# Side-chain edits in a minibinder against a topoisomerase C-terminal repeat-containing protein

Target, from an Enterobacteriaceae topoisomerase C-terminal repeat-containing protein: ISISSNATPCPVCNNGFLRKRKGDMEAKSRSEGSMSRLEAPCPSCSKEIIIRPKGFFCSGCEFKIWSEVSGKKLTQNQVETLIKKGKTGEIKGFTSNKTGKKFDAAIVLQDKTTGKLGFQFSKK

Starting design, a helical minibinder of 92 residues: GANFDEVAKQVEDMDEEDAVDAIIMQIEMEYKDWKDQNEGKSKAEKKKALKKLVDAALKAIKKLEKKFGKNFAKQVKDSDIMKEIIKELKDM

In silico complex, binder last:
Amino acid sequence: ISISSNATPCPVCNNGFLRKRKGDMEAKSRSEGSMSRLEAPCPSCSKEIIIRPKGFFCSGCEFKIWSEVSGKKLTQNQVETLIKKGKTGEIKGFTSNKTGKKFDAAIVLQDKTTGKLGFQFSKK
Amino acid sequence: GANFDEVAKQVEDMDEEDAVDAIIMQIEMEYKDWKDQNEGKSKAEKKKALKKLVDAALKAIKKLEKKFGKNFAKQVKDSDIMKEIIKELKDM
Repeated sequence: ISISSNATPCPVCNNGFLRKRKGDMEAKSRSEGSMSRLEAPCPSCSKEIIIRPKGFFCSGCEFKIWSEVSGKKLTQNQVETLIKKGKTGEIKGFTSNKTGKKFDAAIVLQDKTTGKLGFQFSKK
Repeated sequence: GANFDEVAKQVEDMDEEDAVDAIIMQIEMEYKDWKDQNEGKSKAEKKKALKKLVDAALKAIKKLEKKFGKNFAKQVKDSDIMKEIIKELKDM
């Protein structure tokens, strides 16, 4: 099932009616144990991080990592490394806004509380 | 923020054109992050956070201007992303 609501502040819980207790219907869906999750725990609260099409979202706090960064989609393995080590390996093919030229850089986890990302550019 | 300082150090070995592109890409990432982190906040809170972003970017540009010169600083400040951010601040 694809839940691509553009106005959703929480990608799991926004069903548009019951924001106070998003869990009314969710409580009956405890058999949803097939939801994919990262091996690495949230670096802020240590709870599970849920894999969704648009990104990786902590189940217990506001930590999130969007899967798309400057036109490149981060793989699960890259996100695992990012959380565990604080940065990815070099990722090729980011596109310069100004020249259209491709650029290589690692992604760094700049803020463990929010999941804010930054670039670490290669020297070569 | 702090990542602007790290990016500034990383681009010192690049040529000017690559350094411009790298800083612009970093600014774009920070602006997207600002939108995400400040969704639902008051207009005043959003504006304050965006101004901090701009101040950090300008400080990094000034540091790199010492190495690359005024053409570098002009290219980043005149970029589409910087113009968009400044317009956002003005409109708030």

The target site is built from strands and loops. The strands carry the aromatics W66, F94, F103, F119 and F121, along with polar residues such as S96, K101, Q110 and K116. The loops contribute E68, N97, K98, T99, T114 and S122, among others.

All structures and outcomes here are computed, and none is measured in a laboratory. Each round edits the working design, meaning the best so far, and is compared with it. The starting design has no reliably modelled position on the target.

## Helix 2 and the N-terminal region

Round 1 changes A to P at position 22 and Q to M at position 37, both in helix 2, and Q to E at position 75 in helix 4. The ranking is essentially unchanged. The binder's placement remains uncertain, so no contacts can be assigned, and the starting design stays.

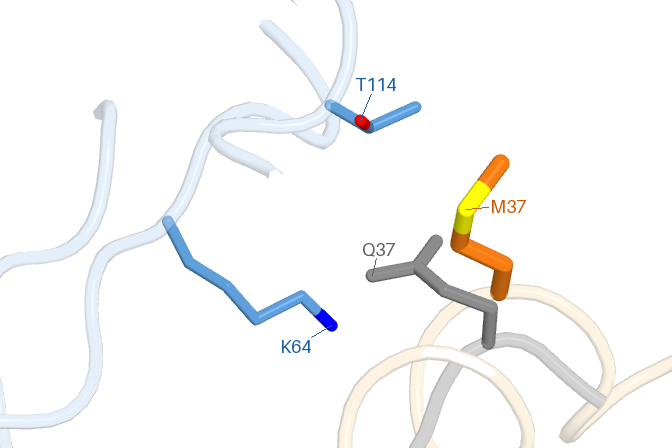
Q to M at position 37 with target K64 and T114, showing, as in all close-ups, the old side chain in gray, the new one in orange and target residues in blue. Throughout, dashed lines are the polar contacts of just the one model drawn; only those that persist from model to model count as bonds in the text.

Round 2 changes D to K at position 21 and A to M at position 22, neighbours in helix 2. The variant ranks lower and is dropped. It reverses a charge and adds hydrophobic bulk, but without a dependable model of the complex neither can be blamed.

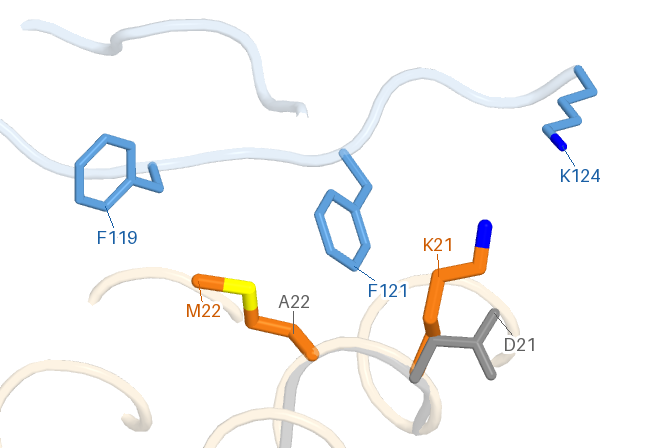
The edits at positions 21 and 22 with target F119, F121 and K124, the old binder laid onto the new pose.

Round 3 combines N to Q at position 3 in helix 1 with V to I at position 20 and E to K at position 28 in helix 2. The set underperforms in silico and is discarded. Again, no trustworthy contacts exist to explain why.

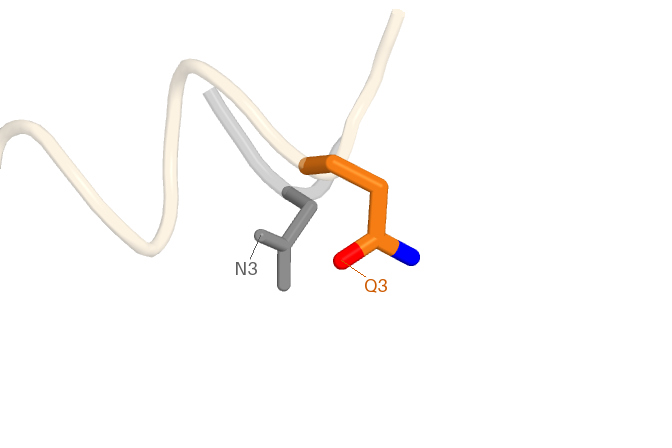
N to Q at position 3, the old binder laid onto the new pose, with no target residue near enough to draw.

Round 4 changes N to V at position 3, A to L at position 22 and M to F at position 25, also in helix 2. This variant is predicted to bind worse and is not kept. Added hydrophobic surface leaves the binding mode unresolved.

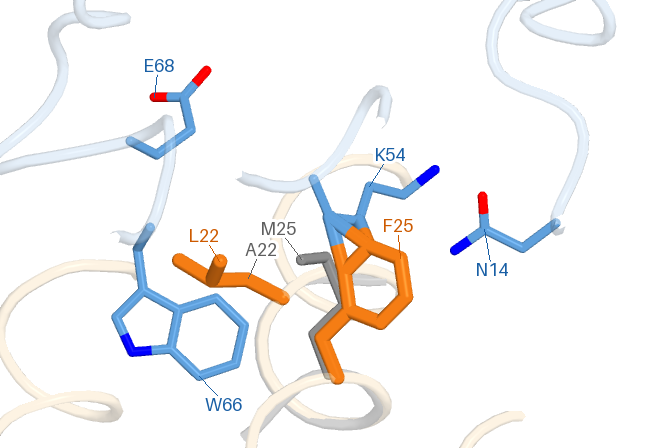
The edits at positions 22 and 25 with target N14, K54, W66 and E68, the old binder laid onto the new pose.

Round 5 changes G to S at position 1, in the N-terminal loop, and A to M at position 22. The pair ranks far higher and becomes the working design. A defined complex now emerges: binder M22 rests against target F103 and F121, while binder S1 grazes target K116. Methionine's long, flexible side chain plausibly fits these rings, though the two edits are not separated. The same methionine accompanies the loss in round 2, so its value appears to depend on context.

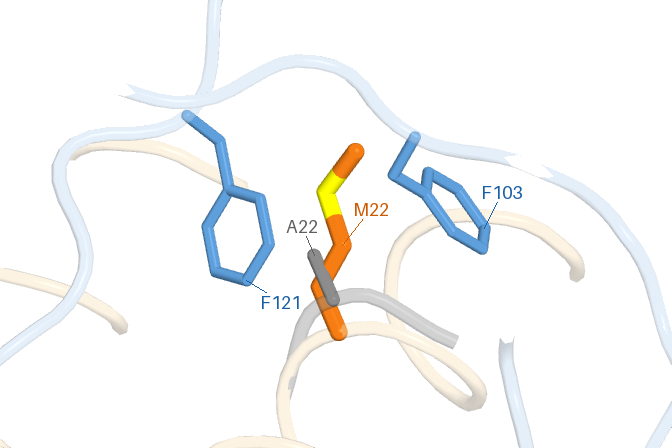
A to M at position 22 with target F103 and F121.

Round 6 changes only M to Y at position 14, in the loop before helix 2. Tyrosine is predicted to stabilize the complex greatly and is carried forward. The methionine only brushes target F121 and S122, whereas tyrosine hydrogen-bonds to the S122 backbone and lies against target K124. A ring bearing a polar hydroxyl seems to suit this edge of the site, outweighing a lost salt bridge between binder D13 and target K123.

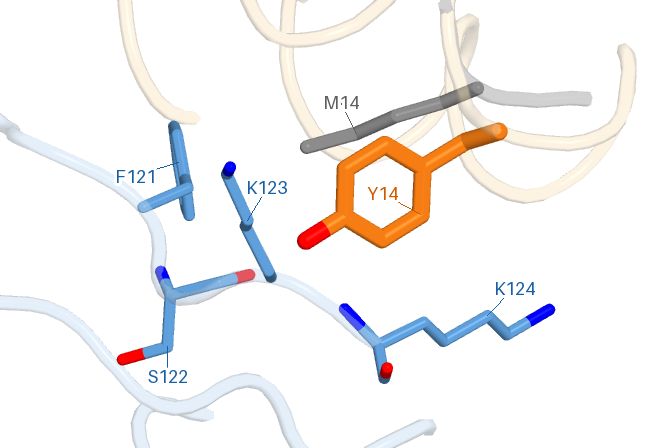
M to Y at position 14 with target F121, S122, K123 and K124.

Round 7 changes N to A at position 3 and D to N at position 33 in helix 2. The result ranks lower, so the working design stands. Alanine gives up asparagine's hydrogen bond to target Q110 and retains only marginal contact. Binder N33 still meets target K116 and adds a hydrogen bond to the target L117 backbone, but removes a negative charge beside that lysine. Either loss could matter.

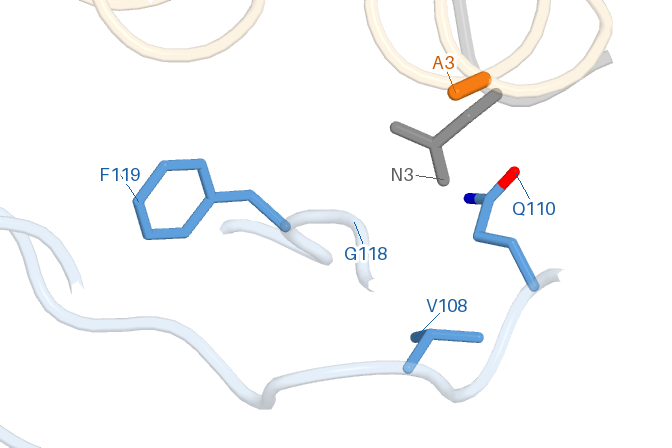
N to A at position 3 with target V108, Q110, G118 and F119.

Round 8 changes M to V at position 22. The variant is predicted to bind far worse and is rejected. The contacts with target F103 and F121 give way to an uncertain placement of the whole binder. This single edit isolates the importance of M22, and suggests that short, branched valine cannot reach the rings as methionine does.

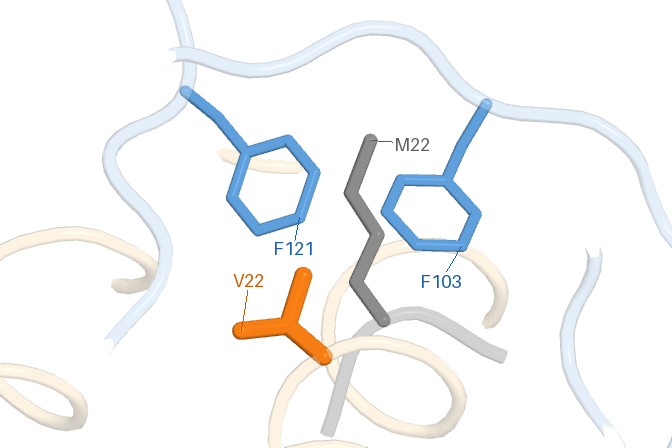
M to V at position 22 with target F103 and F121.

## The flanks around target W66, Q110 and K116

Round 9 changes K to R at position 32 in helix 2, Q to H at position 37 and Q to E at position 75. The variant ranks about level and is not adopted. Arginine turns a faint contact with target W66 into packing and hydrogen-bonds to the target E68 backbone. Histidine keeps glutamine's contact with target T114, bonds to its backbone and reaches target K64. Binder E75 forms a salt bridge with target K98, which glutamine only skims. These extra contacts bring no evident benefit.

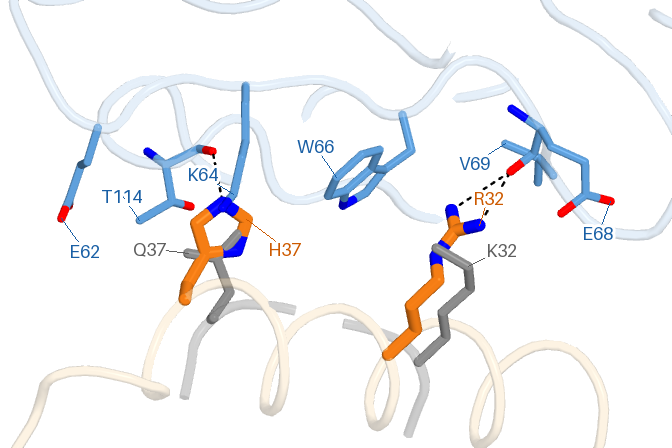
The edits at positions 32 and 37 with target E62, K64, W66, E68, V69 and T114.

Round 10 applies just K to R at position 32 and Q to H at position 37. The ranking again holds steady, as does the working design. Both residues repeat their round 9 contacts, and the comparison suggests that the salt bridge from position 75 adds little.

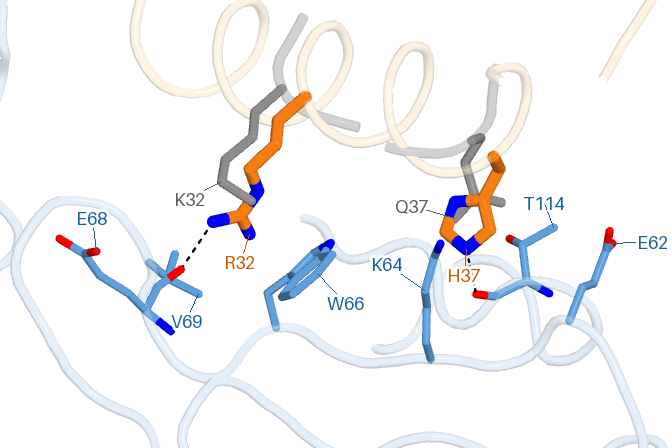
Arginine at position 32 and histidine at position 37 with target E62, K64, W66, E68, V69 and T114.

Round 11 changes N to A at position 3 and E to N at position 6 in helix 1, plus E to D at position 30 in helix 2. The combination outperforms the working design in silico and replaces it. Alanine packs against target Q110 without the former hydrogen bond. Binder N6 lightly touches target Q110, F119 and Q120, where glutamate has no stable contact, and the shorter D30 preserves the salt bridge to target K116.

Binder Q10 and Q37 also gain hydrogen bonds to the backbones of target F119 and T114, respectively. Smaller side chains may let the helices sit closer, but no single edit can be credited. Since A3 is tolerated here, N33 becomes the likelier liability in round 7.

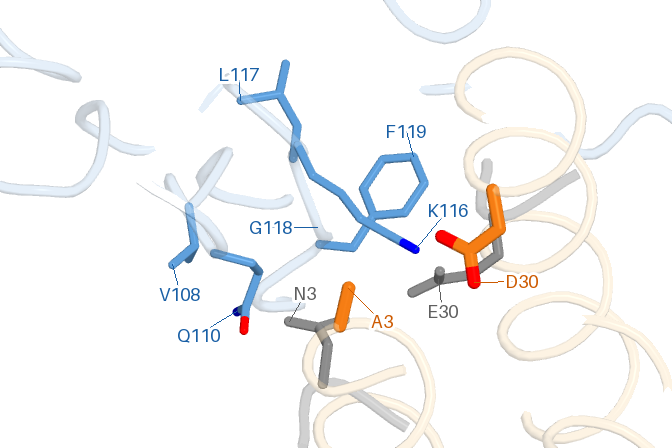
The edits at positions 3 and 30 with target V108, Q110, K116, L117, G118 and F119.

## Along helix 2

Round 12 changes V to R at position 20 and K to R at position 32. The pair is predicted to destabilize the complex and is set aside. Binder R20 contacts target K98, as valine does, but brings two positive charges together. Binder R32 again engages target W66 and E68, while hydrogen bonds from binder D21 to target S96 and from binder Q37 to target T114 disappear. Repulsion at position 20 is the likelier cause, since R32 appears in two neutral rounds.

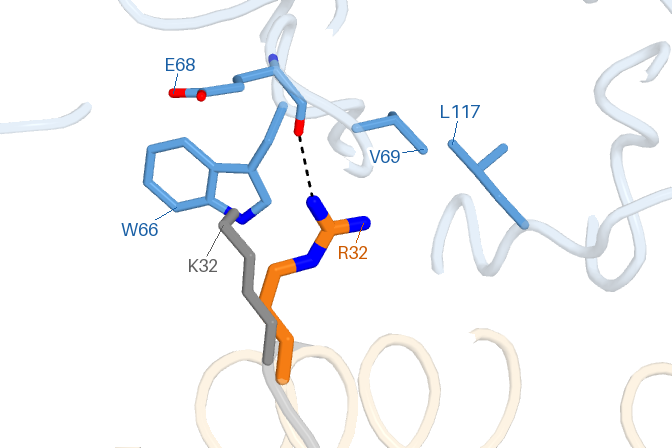
K to R at position 32 with target W66, E68, V69 and L117.

Round 13 changes K to R at position 32, D to N at position 33 and K to D at position 74 in helix 4. The variant ranks lower and is not retained. Arginine gains a salt bridge and a backbone hydrogen bond with target E68, and position 74 has no lasting target contact either way. Binder N33 still lies against target K116. Both variants carrying it lose ground, hinting that the acid matters, although this edit is never tested alone.

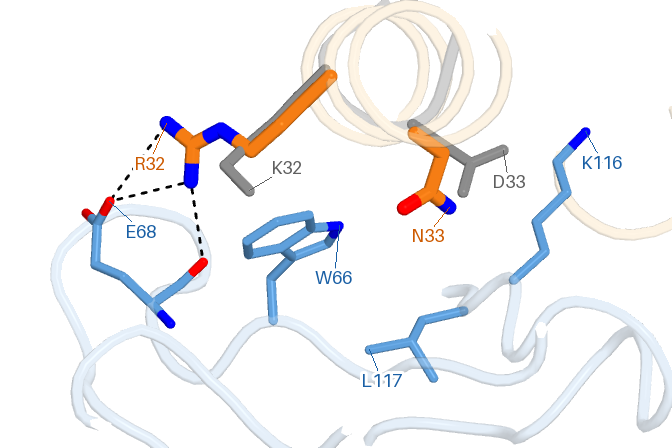
The edits at positions 32 and 33 with target W66, E68, K116 and L117.

Round 14 changes M to L at position 29 in helix 2, Q to H at position 37 and K to P at position 63 in helix 3. The set underperforms in silico and is dropped. Leucine covers target L117, G118 and F119 just as methionine does, and histidine keeps the bond to target T114 while adding contact with K64. Position 63 makes no steady target contact, but proline may distort its helix. The hydrogen bond from binder D21 to target S96 is also lost.

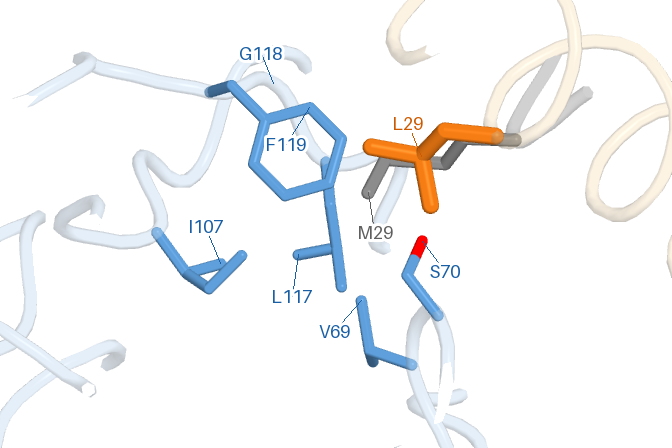
M to L at position 29 with target V69, S70, I107, L117, G118 and F119.

Round 15 pairs N to K at position 6 with M to L at position 29. Predicted binding is about the same, and the working design remains. Lysine keeps only the light contact with target Q110, and leucine again matches methionine's packing. Leucine therefore seems acceptable, which makes proline the stronger suspect in round 14.

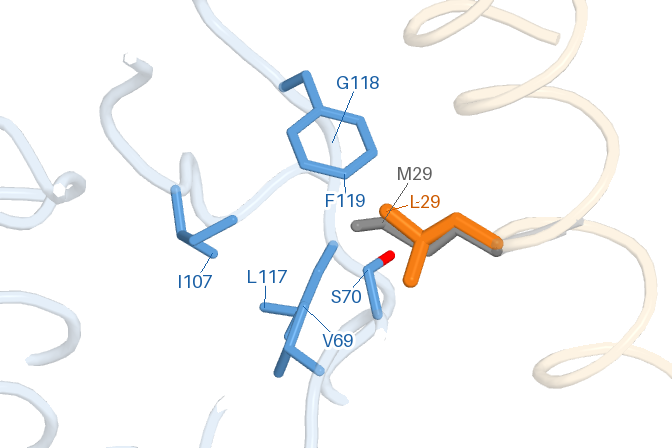
Leucine replacing methionine at position 29, with target V69, S70, I107, L117, G118 and F119.

Round 16 changes S to D at position 1, and D to Q at position 21 and I to E at position 24 in helix 2. The variant ranks far lower and is rejected. Binder D1 loses serine's hydrogen bond to target K116. Binder D21 hydrogen-bonds to target S96 and T99 and packs against F103, whereas the longer glutamine merely skirts K101, K102 and F103. Binder E24 abandons isoleucine's packing on target K98.

The losses spread to binder D18, which releases target K101 and F103, and binder V20, which leaves target K98. New contacts from binder E28 and I81 do not compensate. Disruption around target residues 96 to 103 probably explains the drop, though the edits' shares are unknown.

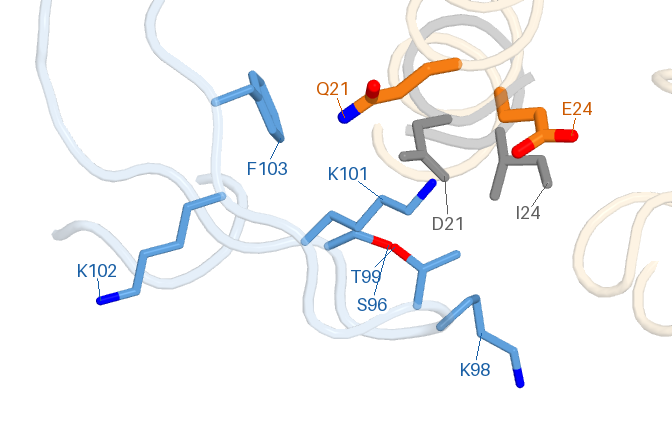
The edits at positions 21 and 24 with target S96, K98, T99, K101, K102 and F103.

## The interface as a whole

The best design comes from round 11 and carries S1, A3, N6, Y14, M22 and D30. It ranks far above the start and has a confidently predicted interface.

Final design: SAAFDNVAKQVEDYDEEDAVDMIIMQIEMDYKDWKDQNEGKSKAEKKKALKKLVDAALKAIKKLEKKFGKNFAKQVKDSDIMKEIIKELKDM

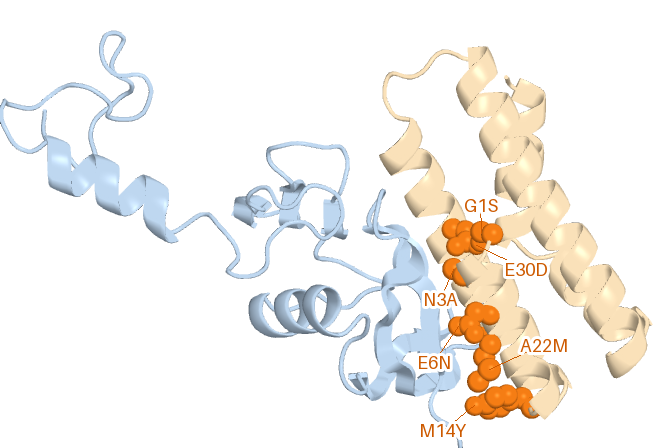
The final complex, with the target in pale blue, the binder in pale orange and side chains that differ from the start as orange spheres.

The predictions favor a hydrophobic centre on helix 2, with binder M22 against target F103 and F121, M25 across the target's phenylalanines, and methionine or leucine at position 29 over target residues 117 to 119. They also favor binder Y14 bonding to the target S122 backbone. Single edits support M22 and Y14 most directly.

Around this centre, the evidence comes from grouped edits and modelled contacts. It favors a short acid at binder position 21 for target S96 and T99, nonpolar residues at 20 and 24 against target K98, and acids at 18 for target K101 and at 30 and 33 for target K116. Binder Q10, Q26 and Q37 hydrogen-bond to the target backbone.

The predictions argue against valine at binder position 22 and, less firmly, against a positive charge at 20, glutamate at 24, loss of the acid at 21 or 33, and proline in helix 3. Extra peripheral contacts from positions 32, 37 and 75 offer no predicted gain.